Engineer: A tryptophan on a strand marks this site on our target, a bacterial N-acetyltransferase domain-containing protein.

The target sequence is: MALTIRAADAADLPGLRALFLATRRETYPWLAPDSLREADLDAQTEGERLWVALGAGDELAGFVSLWQPDGFIHHLYVGRDWRRQGVARALLRALPGWPATRYRLKCLRRNAAALAFYQACGFVEMGAGTGEDGDYLLLESRGDLPLGAEA

The starting 65-residue minibinder is: MTVAEYKAEIRRLLENPAVKAAFIKKLEENGRTYEEGMRRLERLDDEENLKYWALSLRVYAARGQ

This is the structural model for those sequences.
Amino acid sequence: MALTIRAADAADLPGLRALFLATRRETYPWLAPDSLREADLDAQTEGERLWVALGAGDELAGFVSLWQPDGFIHHLYVGRDWRRQGVARALLRALPGWPATRYRLKCLRRNAAALAFYQACGFVEMGAGTGEDGDYLLLESRGDLPLGAEA
Amino acid sequence: MTVAEYKAEIRRLLENPAVKAAFIKKLEENGRTYEEGMRRLERLDDEENLKYWALSLRVYAARGQ
Repeated sequence: MALTIRAADAADLPGLRALFLATRRETYPWLAPDSLREADLDAQTEGERLWVALGAGDELAGFVSLWQPDGFIHHLYVGRDWRRQGVARALLRALPGWPATRYRLKCLRRNAAALAFYQACGFVEMGAGTGEDGDYLLLESRGDLPLGAEA
Repeated sequence: MTVAEYKAEIRRLLENPAVKAAFIKKLEENGRTYEEGMRRLERLDDEENLKYWALSLRVYAARGQ
């Protein structure tokens, strides 16, 4: 599979909003679906860097958003039809200084598949908490990215 | 802008109490202290990364207008 990873631009926004909404509805099924909106992408990524992954036919496969000051990965989303094809790994590899630069993220305790993916990518638990979306683990990348990680 | 110019702008933005408070809140939500954030800034020497550091704080300054 050939993926193109690049910085997002304004033309990407309609697709990013749709992907963001669809993925959040899947990730947070306990939230009322109509409480989630496409415009939430804009509010949640203001001031952040975004990269997109494009697959065959320039179809949007996923994106990553980064709050640069503390190296915080705010969102790492892969479209339903693109999962388990290395898209998330390719997006992580596009982050500045990866893997030597350490990055942090929050991952819901309920999201066993994402936790397994991050652990396979070399993230280690740094802490835990409870937020608006439920209980989470705070994870930090430790410079190693094991072969065979998928998402 | 140069590395030094971006760092000066970032420090100037953080002199605004509303900007500093918002920045500290965001860092704490992500499990970092202000001191850790400032150490990360001091070690950064990449203009593109510093550009986005500054952009993040400019967002907070715009909200305080």

Analyst: Every structure and binding effect here is computed, not measured.

Engineer: Binder G31, in a loop, makes a backbone hydrogen bond to target R104. Does G to E at position 31 improve recognition?

Analyst: Yes, predicted recognition improves, making this the current lead. The glutamate trades that bond for one to target Y136 and rests against Y136 and L138, probably gaining surface that glycine cannot reach.

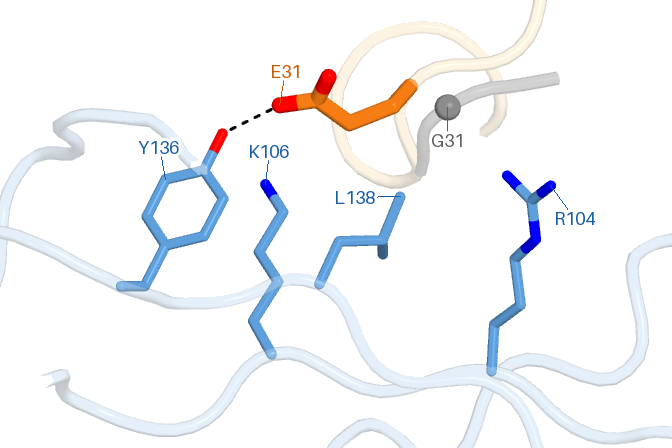
G to E at position 31, old residue gray and new orange, with target R104, K106, Y136 and L138 blue. Each close-up shows one of several predicted models, with close polar atoms joined by dashes; some don't hold up in repeat predictions, and the text doesn't count them.

Engineer: Binder N49, in helix 4, touches and hydrogen-bonds to target Q68. Does N to L at position 49 weaken or strengthen binding?

Analyst: It weakens predicted binding. Leucine still touches Q68 but loses the bond, and may be too greasy for this polar spot.

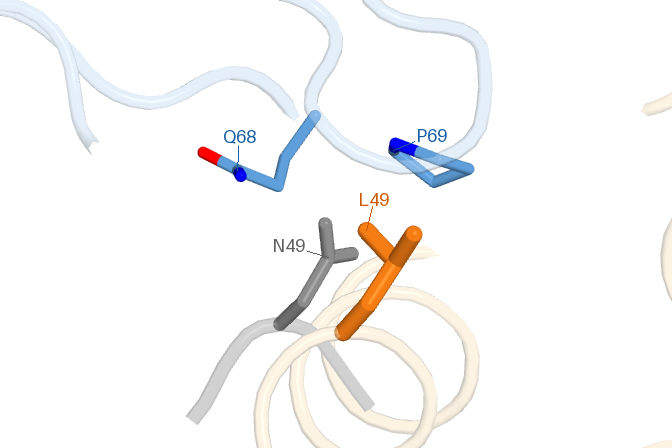
N to L at position 49, with target Q68 and P69.

Engineer: Binder E29, in helix 2, has a backbone hydrogen bond to target K106. Is binding gained or reduced with E to R at position 29?

Analyst: Neither, as modelled, so E29 stays. Arginine adds a salt bridge to target E48, a hydrogen bond to H74 and packing against F72 and H74, without evident benefit.

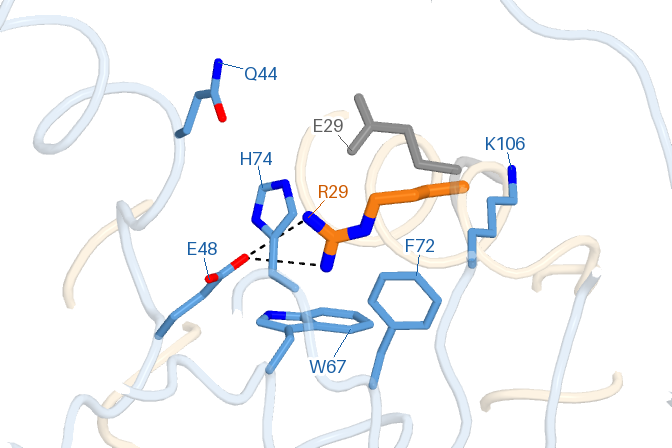
E to R at position 29, with target E48, F72, H74 and K106.

Engineer: Could you check whether N to S at position 49, changing the residue bonded to target Q68, makes a stronger partner than the current lead?

Analyst: The prediction is an equivalent partner, so N49 stays. Serine touches Q68 without the bond, suggesting polarity matters more than that bond.

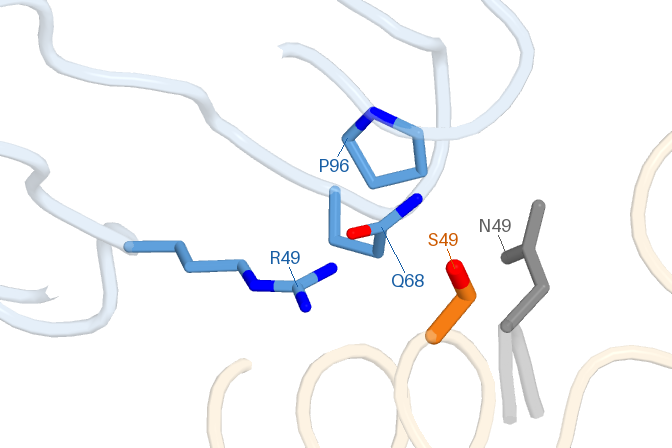
N to S at position 49, with target R49, Q68 and P96.

Engineer: Binder Y60, in helix 4, lies against target E46 and G47, hydrogen-bonding to W67 and the E46 backbone. How would Y to V at position 60 change engagement?

Analyst: It greatly weakens predicted engagement. Valine seems too short to hold any contact, and binder F23 and L27 also lose target W67.

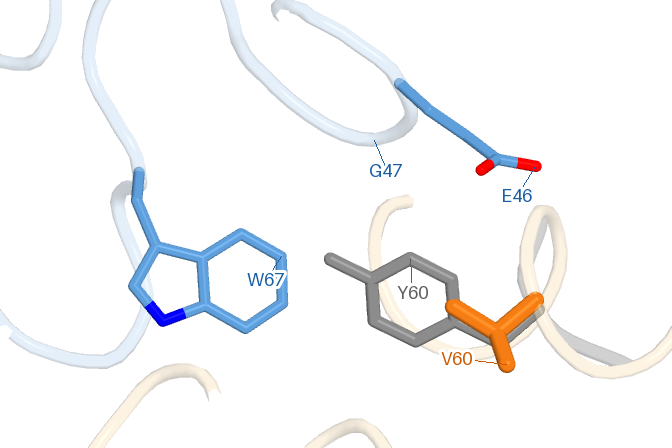
Y to V at position 60, with target E46, G47 and W67.

Engineer: Does N to Y at position 49, beside target Q68, improve recognition?

Analyst: No, computed recognition is unaffected, and N49 remains. Tyrosine touches Q68 and bonds to its backbone, so there is apparently room for bulk with a polar group.

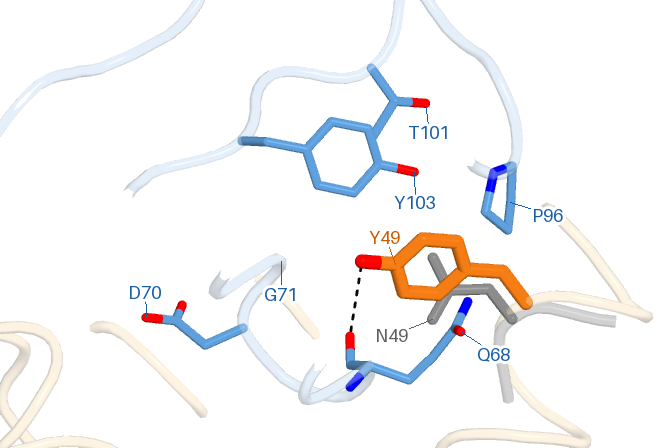
N to Y at position 49, with target Q68, D70 and P96.

Engineer: Binder L44, in a loop, has no lasting target contact, while W53, in helix 4, sits against target P69. Do L to E at position 44 and W to F at position 53 together weaken or strengthen binding?

Analyst: They strengthen predicted binding, and both join the current lead. E44 makes no stable contact, F53 keeps P69, and binder E48 gains a salt bridge to target R49. The smaller ring may fit better, but neither replacement can be credited alone.

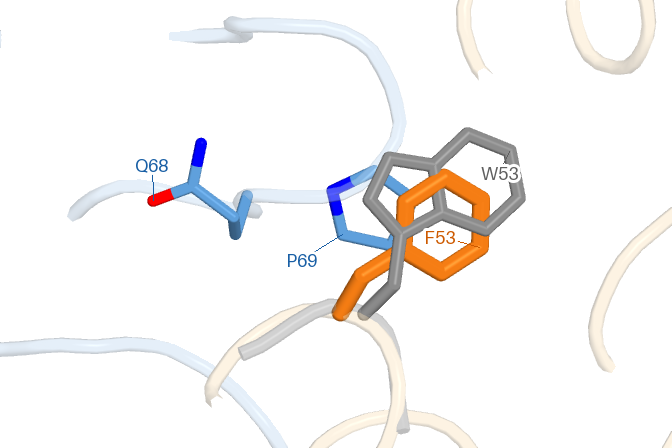
W to F at position 53, with target Q68 and P69.

Engineer: Binder S56, in helix 4, touches target P69 and hydrogen-bonds to the G47 backbone. Is binding gained or reduced with S to T at position 56?

Analyst: Gained, in the prediction, and this design becomes the current lead. Threonine keeps both contacts and also nestles against target G47 and W67, its extra methyl probably filling a gap.

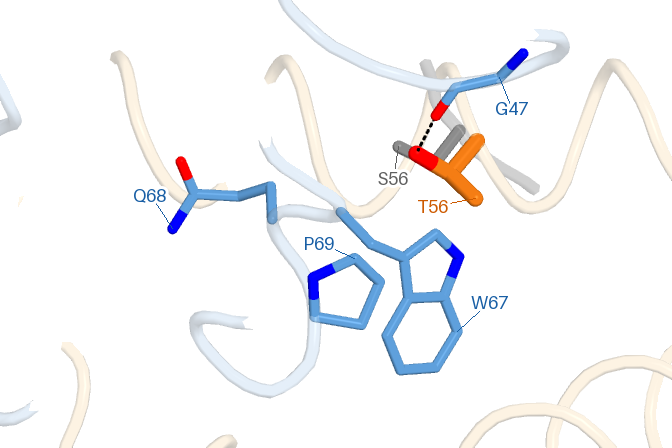
S to T at position 56, with target G47, W67 and P69.

Engineer: Binder E31 now rests on target L138. Does E to L at position 31 make a stronger partner?

Analyst: No, a weaker one is predicted. Leucine still meets L138, but binder K26 loses its salt bridge to target E48. This loop may prefer glutamate's polar tip.

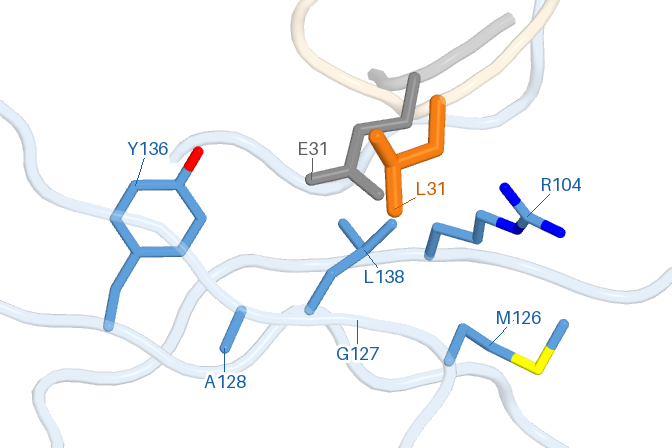
E to L at position 31, with target R104, Y136 and L138.

Engineer: In the current lead, Y60 only hydrogen-bonds to target W67. How would Y to V at position 60 change engagement now?

Analyst: Modelled engagement again falls sharply. Valine holds no contact and binder L27 loses W67, suggesting that tyrosine supports neighbouring packing.

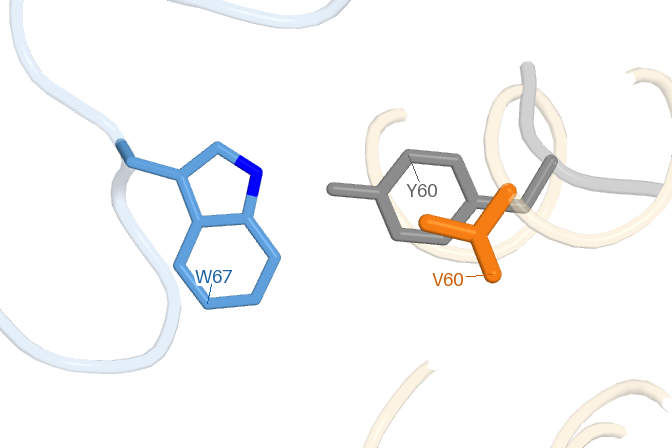
Y to V at position 60, with target W67.

Engineer: Binder N49 now bonds to target R49 and touches Q68, while binder R63, in helix 4, salt-bridges target E46. Do N to D at position 49 and R to L at position 63 improve recognition?

Analyst: No, predicted recognition is unaffected, and neither is kept. D49 hydrogen-bonds to Q68 and L63 leans on E46. The salt bridge may be dispensable, unless the replacements offset each other.

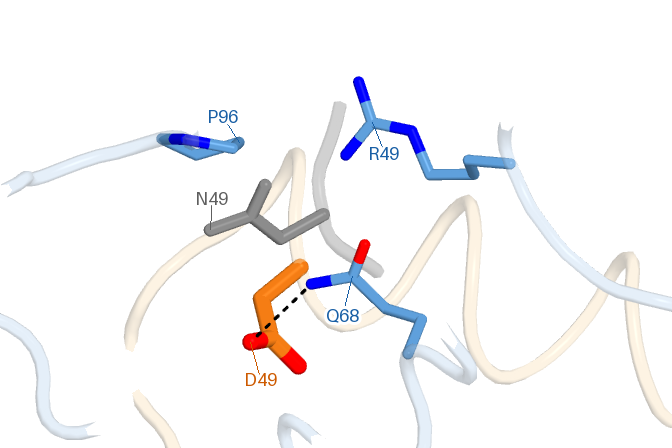
N to D at position 49, with target R49, Q68 and P96.

Engineer: Binder F53 touches target P69, and binder R63 pairs with target E46. Do F to M at position 53 and R to E at position 63 weaken or strengthen binding?

Analyst: They weaken computed binding. Methionine touches target Q68 and P69, while E63 brings negative charge beside E46. Repulsion is plausible, though losing the ring could also matter.

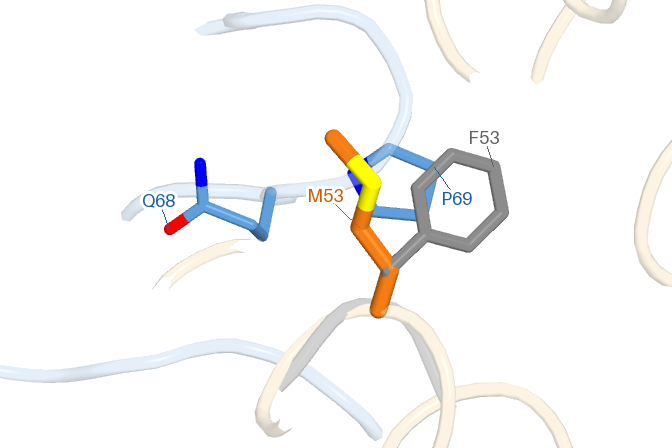
F to M at position 53, with target Q68 and P69.

Engineer: Binder Y52, in helix 4, lies across target R49 and Q68. Is binding gained or reduced with Y to V at position 52?

Analyst: Reduced, as modelled. Valine touches both but probably covers less, and binder E48 loses its salt bridge to target R49.

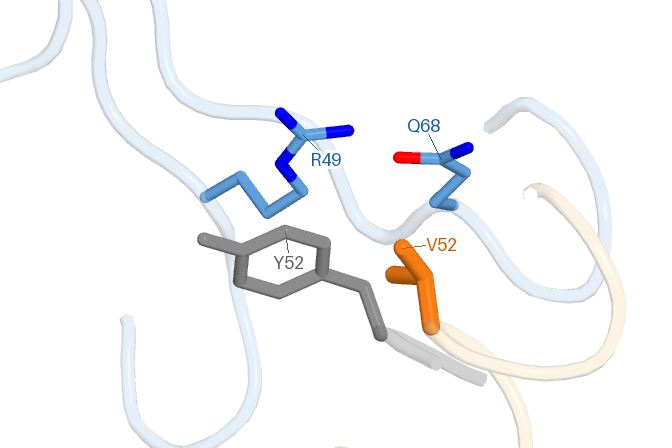
Y to V at position 52, with target R49 and Q68.

Engineer: Binder E29 still has its backbone bond to target K106. Does E to R at position 29 make a stronger partner now?

Analyst: No, an equivalent one is expected, so E29 stays. Binder K26 loses its salt bridge, but the backbone bond survives, which may explain the tolerance.

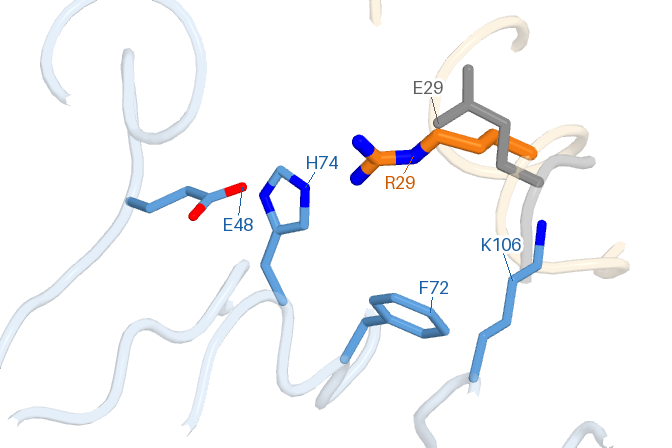
E to R at position 29, with target E48, F72, H74 and K106.

Engineer: How would Y to L at position 60, replacing the tyrosine bonded to target W67, change engagement?

Analyst: It weakens predicted engagement. Leucine only grazes W67, and binder L27 loses it. Aliphatic side chains apparently cannot substitute for tyrosine's reach and hydroxyl.

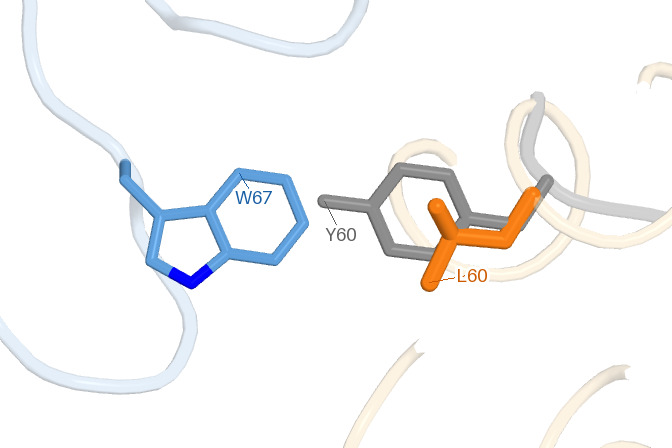
Y to L at position 60, with target W67.

Engineer: Binder L27, in helix 2, presses against target W67 and D70, and binder E31 against target L138. Do L to E at position 27 and E to K at position 31 improve recognition?

Analyst: No, predicted recognition is far worse, and no reliable binding arrangement emerges. An acid near target D70 or a base near target R104 might be repelled, but that is conjecture, and the effects cannot be separated.

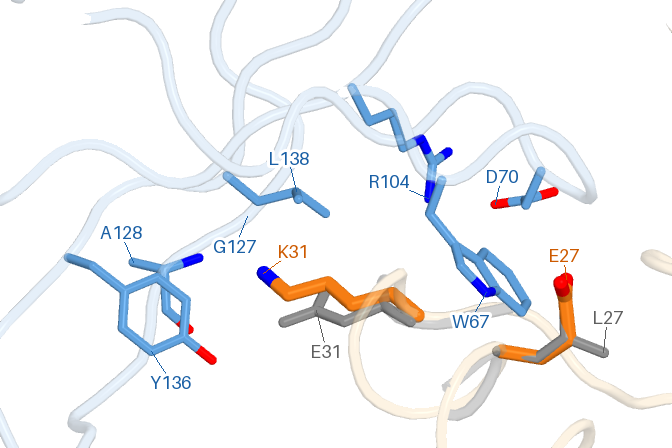
L to E at position 27 and E to K at position 31, overlaid on the earlier design's pose, with target W67, D70, R104 and L138.

Engineer: Does F to Y at position 53, against target P69, weaken or strengthen binding?

Analyst: It greatly weakens predicted binding. Tyrosine touches target W67 and P69, while binder F23, L27 and R32 each lose some packing. The hydroxyl may be poorly accommodated, though the contacts don't fully explain so large a drop.

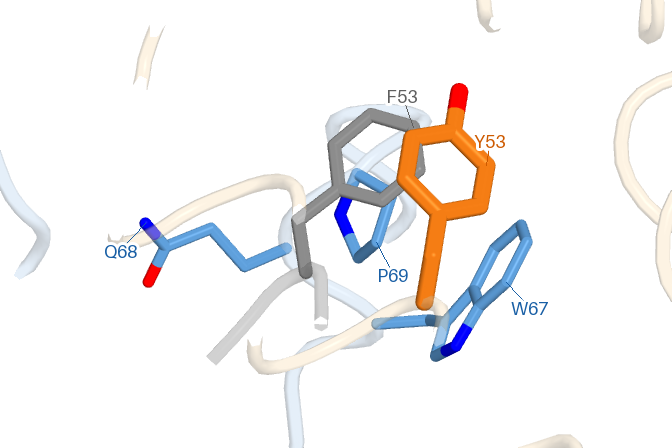
F to Y at position 53, with target W67, Q68 and P69.

Engineer: Binder V59, in helix 4, touches target E46 and G47. Is binding gained or reduced with V to I at position 59?

Analyst: Neither; computed binding is about unchanged, so V59 stays. Isoleucine touches only E46, and its extra carbon seems to add nothing.

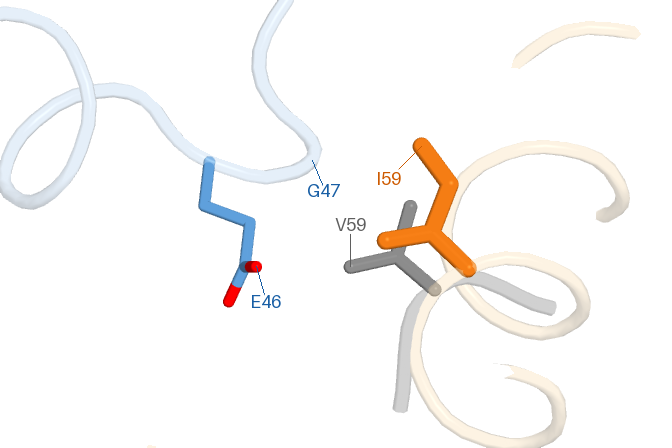
V to I at position 59, with target E46 and G47.

Engineer: Which design comes out best?

Analyst: The one carrying G to E at position 31, L to E at position 44, W to F at position 53 and S to T at position 56. It is predicted to bind far better than the start, with a confidently modelled interface.

Its sequence is: MTVAEYKAEIRRLLENPAVKAAFIKKLEENERTYEEGMRRLEREDDEENLKYFALTLRVYAARGQ

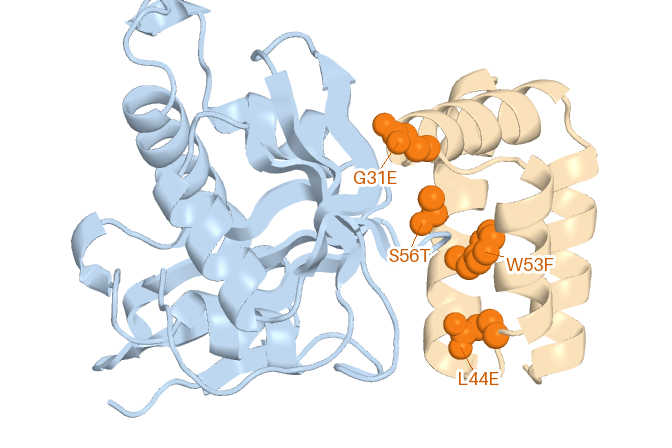
The final complex, target pale blue and binder pale orange, with side chains that differ from the start as orange spheres.

Engineer: What does this target want from a binder?

Analyst: The predictions favor a close fit around target W67 and P69, supplied by binder F23, L27, F53, T56 and Y60. On the binder, they favor tyrosine at 60 for its reach and hydrogen bond, threonine at 56 for bonding plus packing, and phenylalanine at 53. Further out, they prefer tyrosine at 52 across target R49 and Q68, and glutamate at 31 against target L138.

Binder position 49 tolerates varied polar side chains, 29 accepts either charge, and 59 takes valine or isoleucine. The predictions argue against valine or leucine at 60, tyrosine at 53, valine at 52, and leucine at 31 or 49. Acids facing target E46 or D70 also look unfavorable, though that evidence comes only from paired replacements.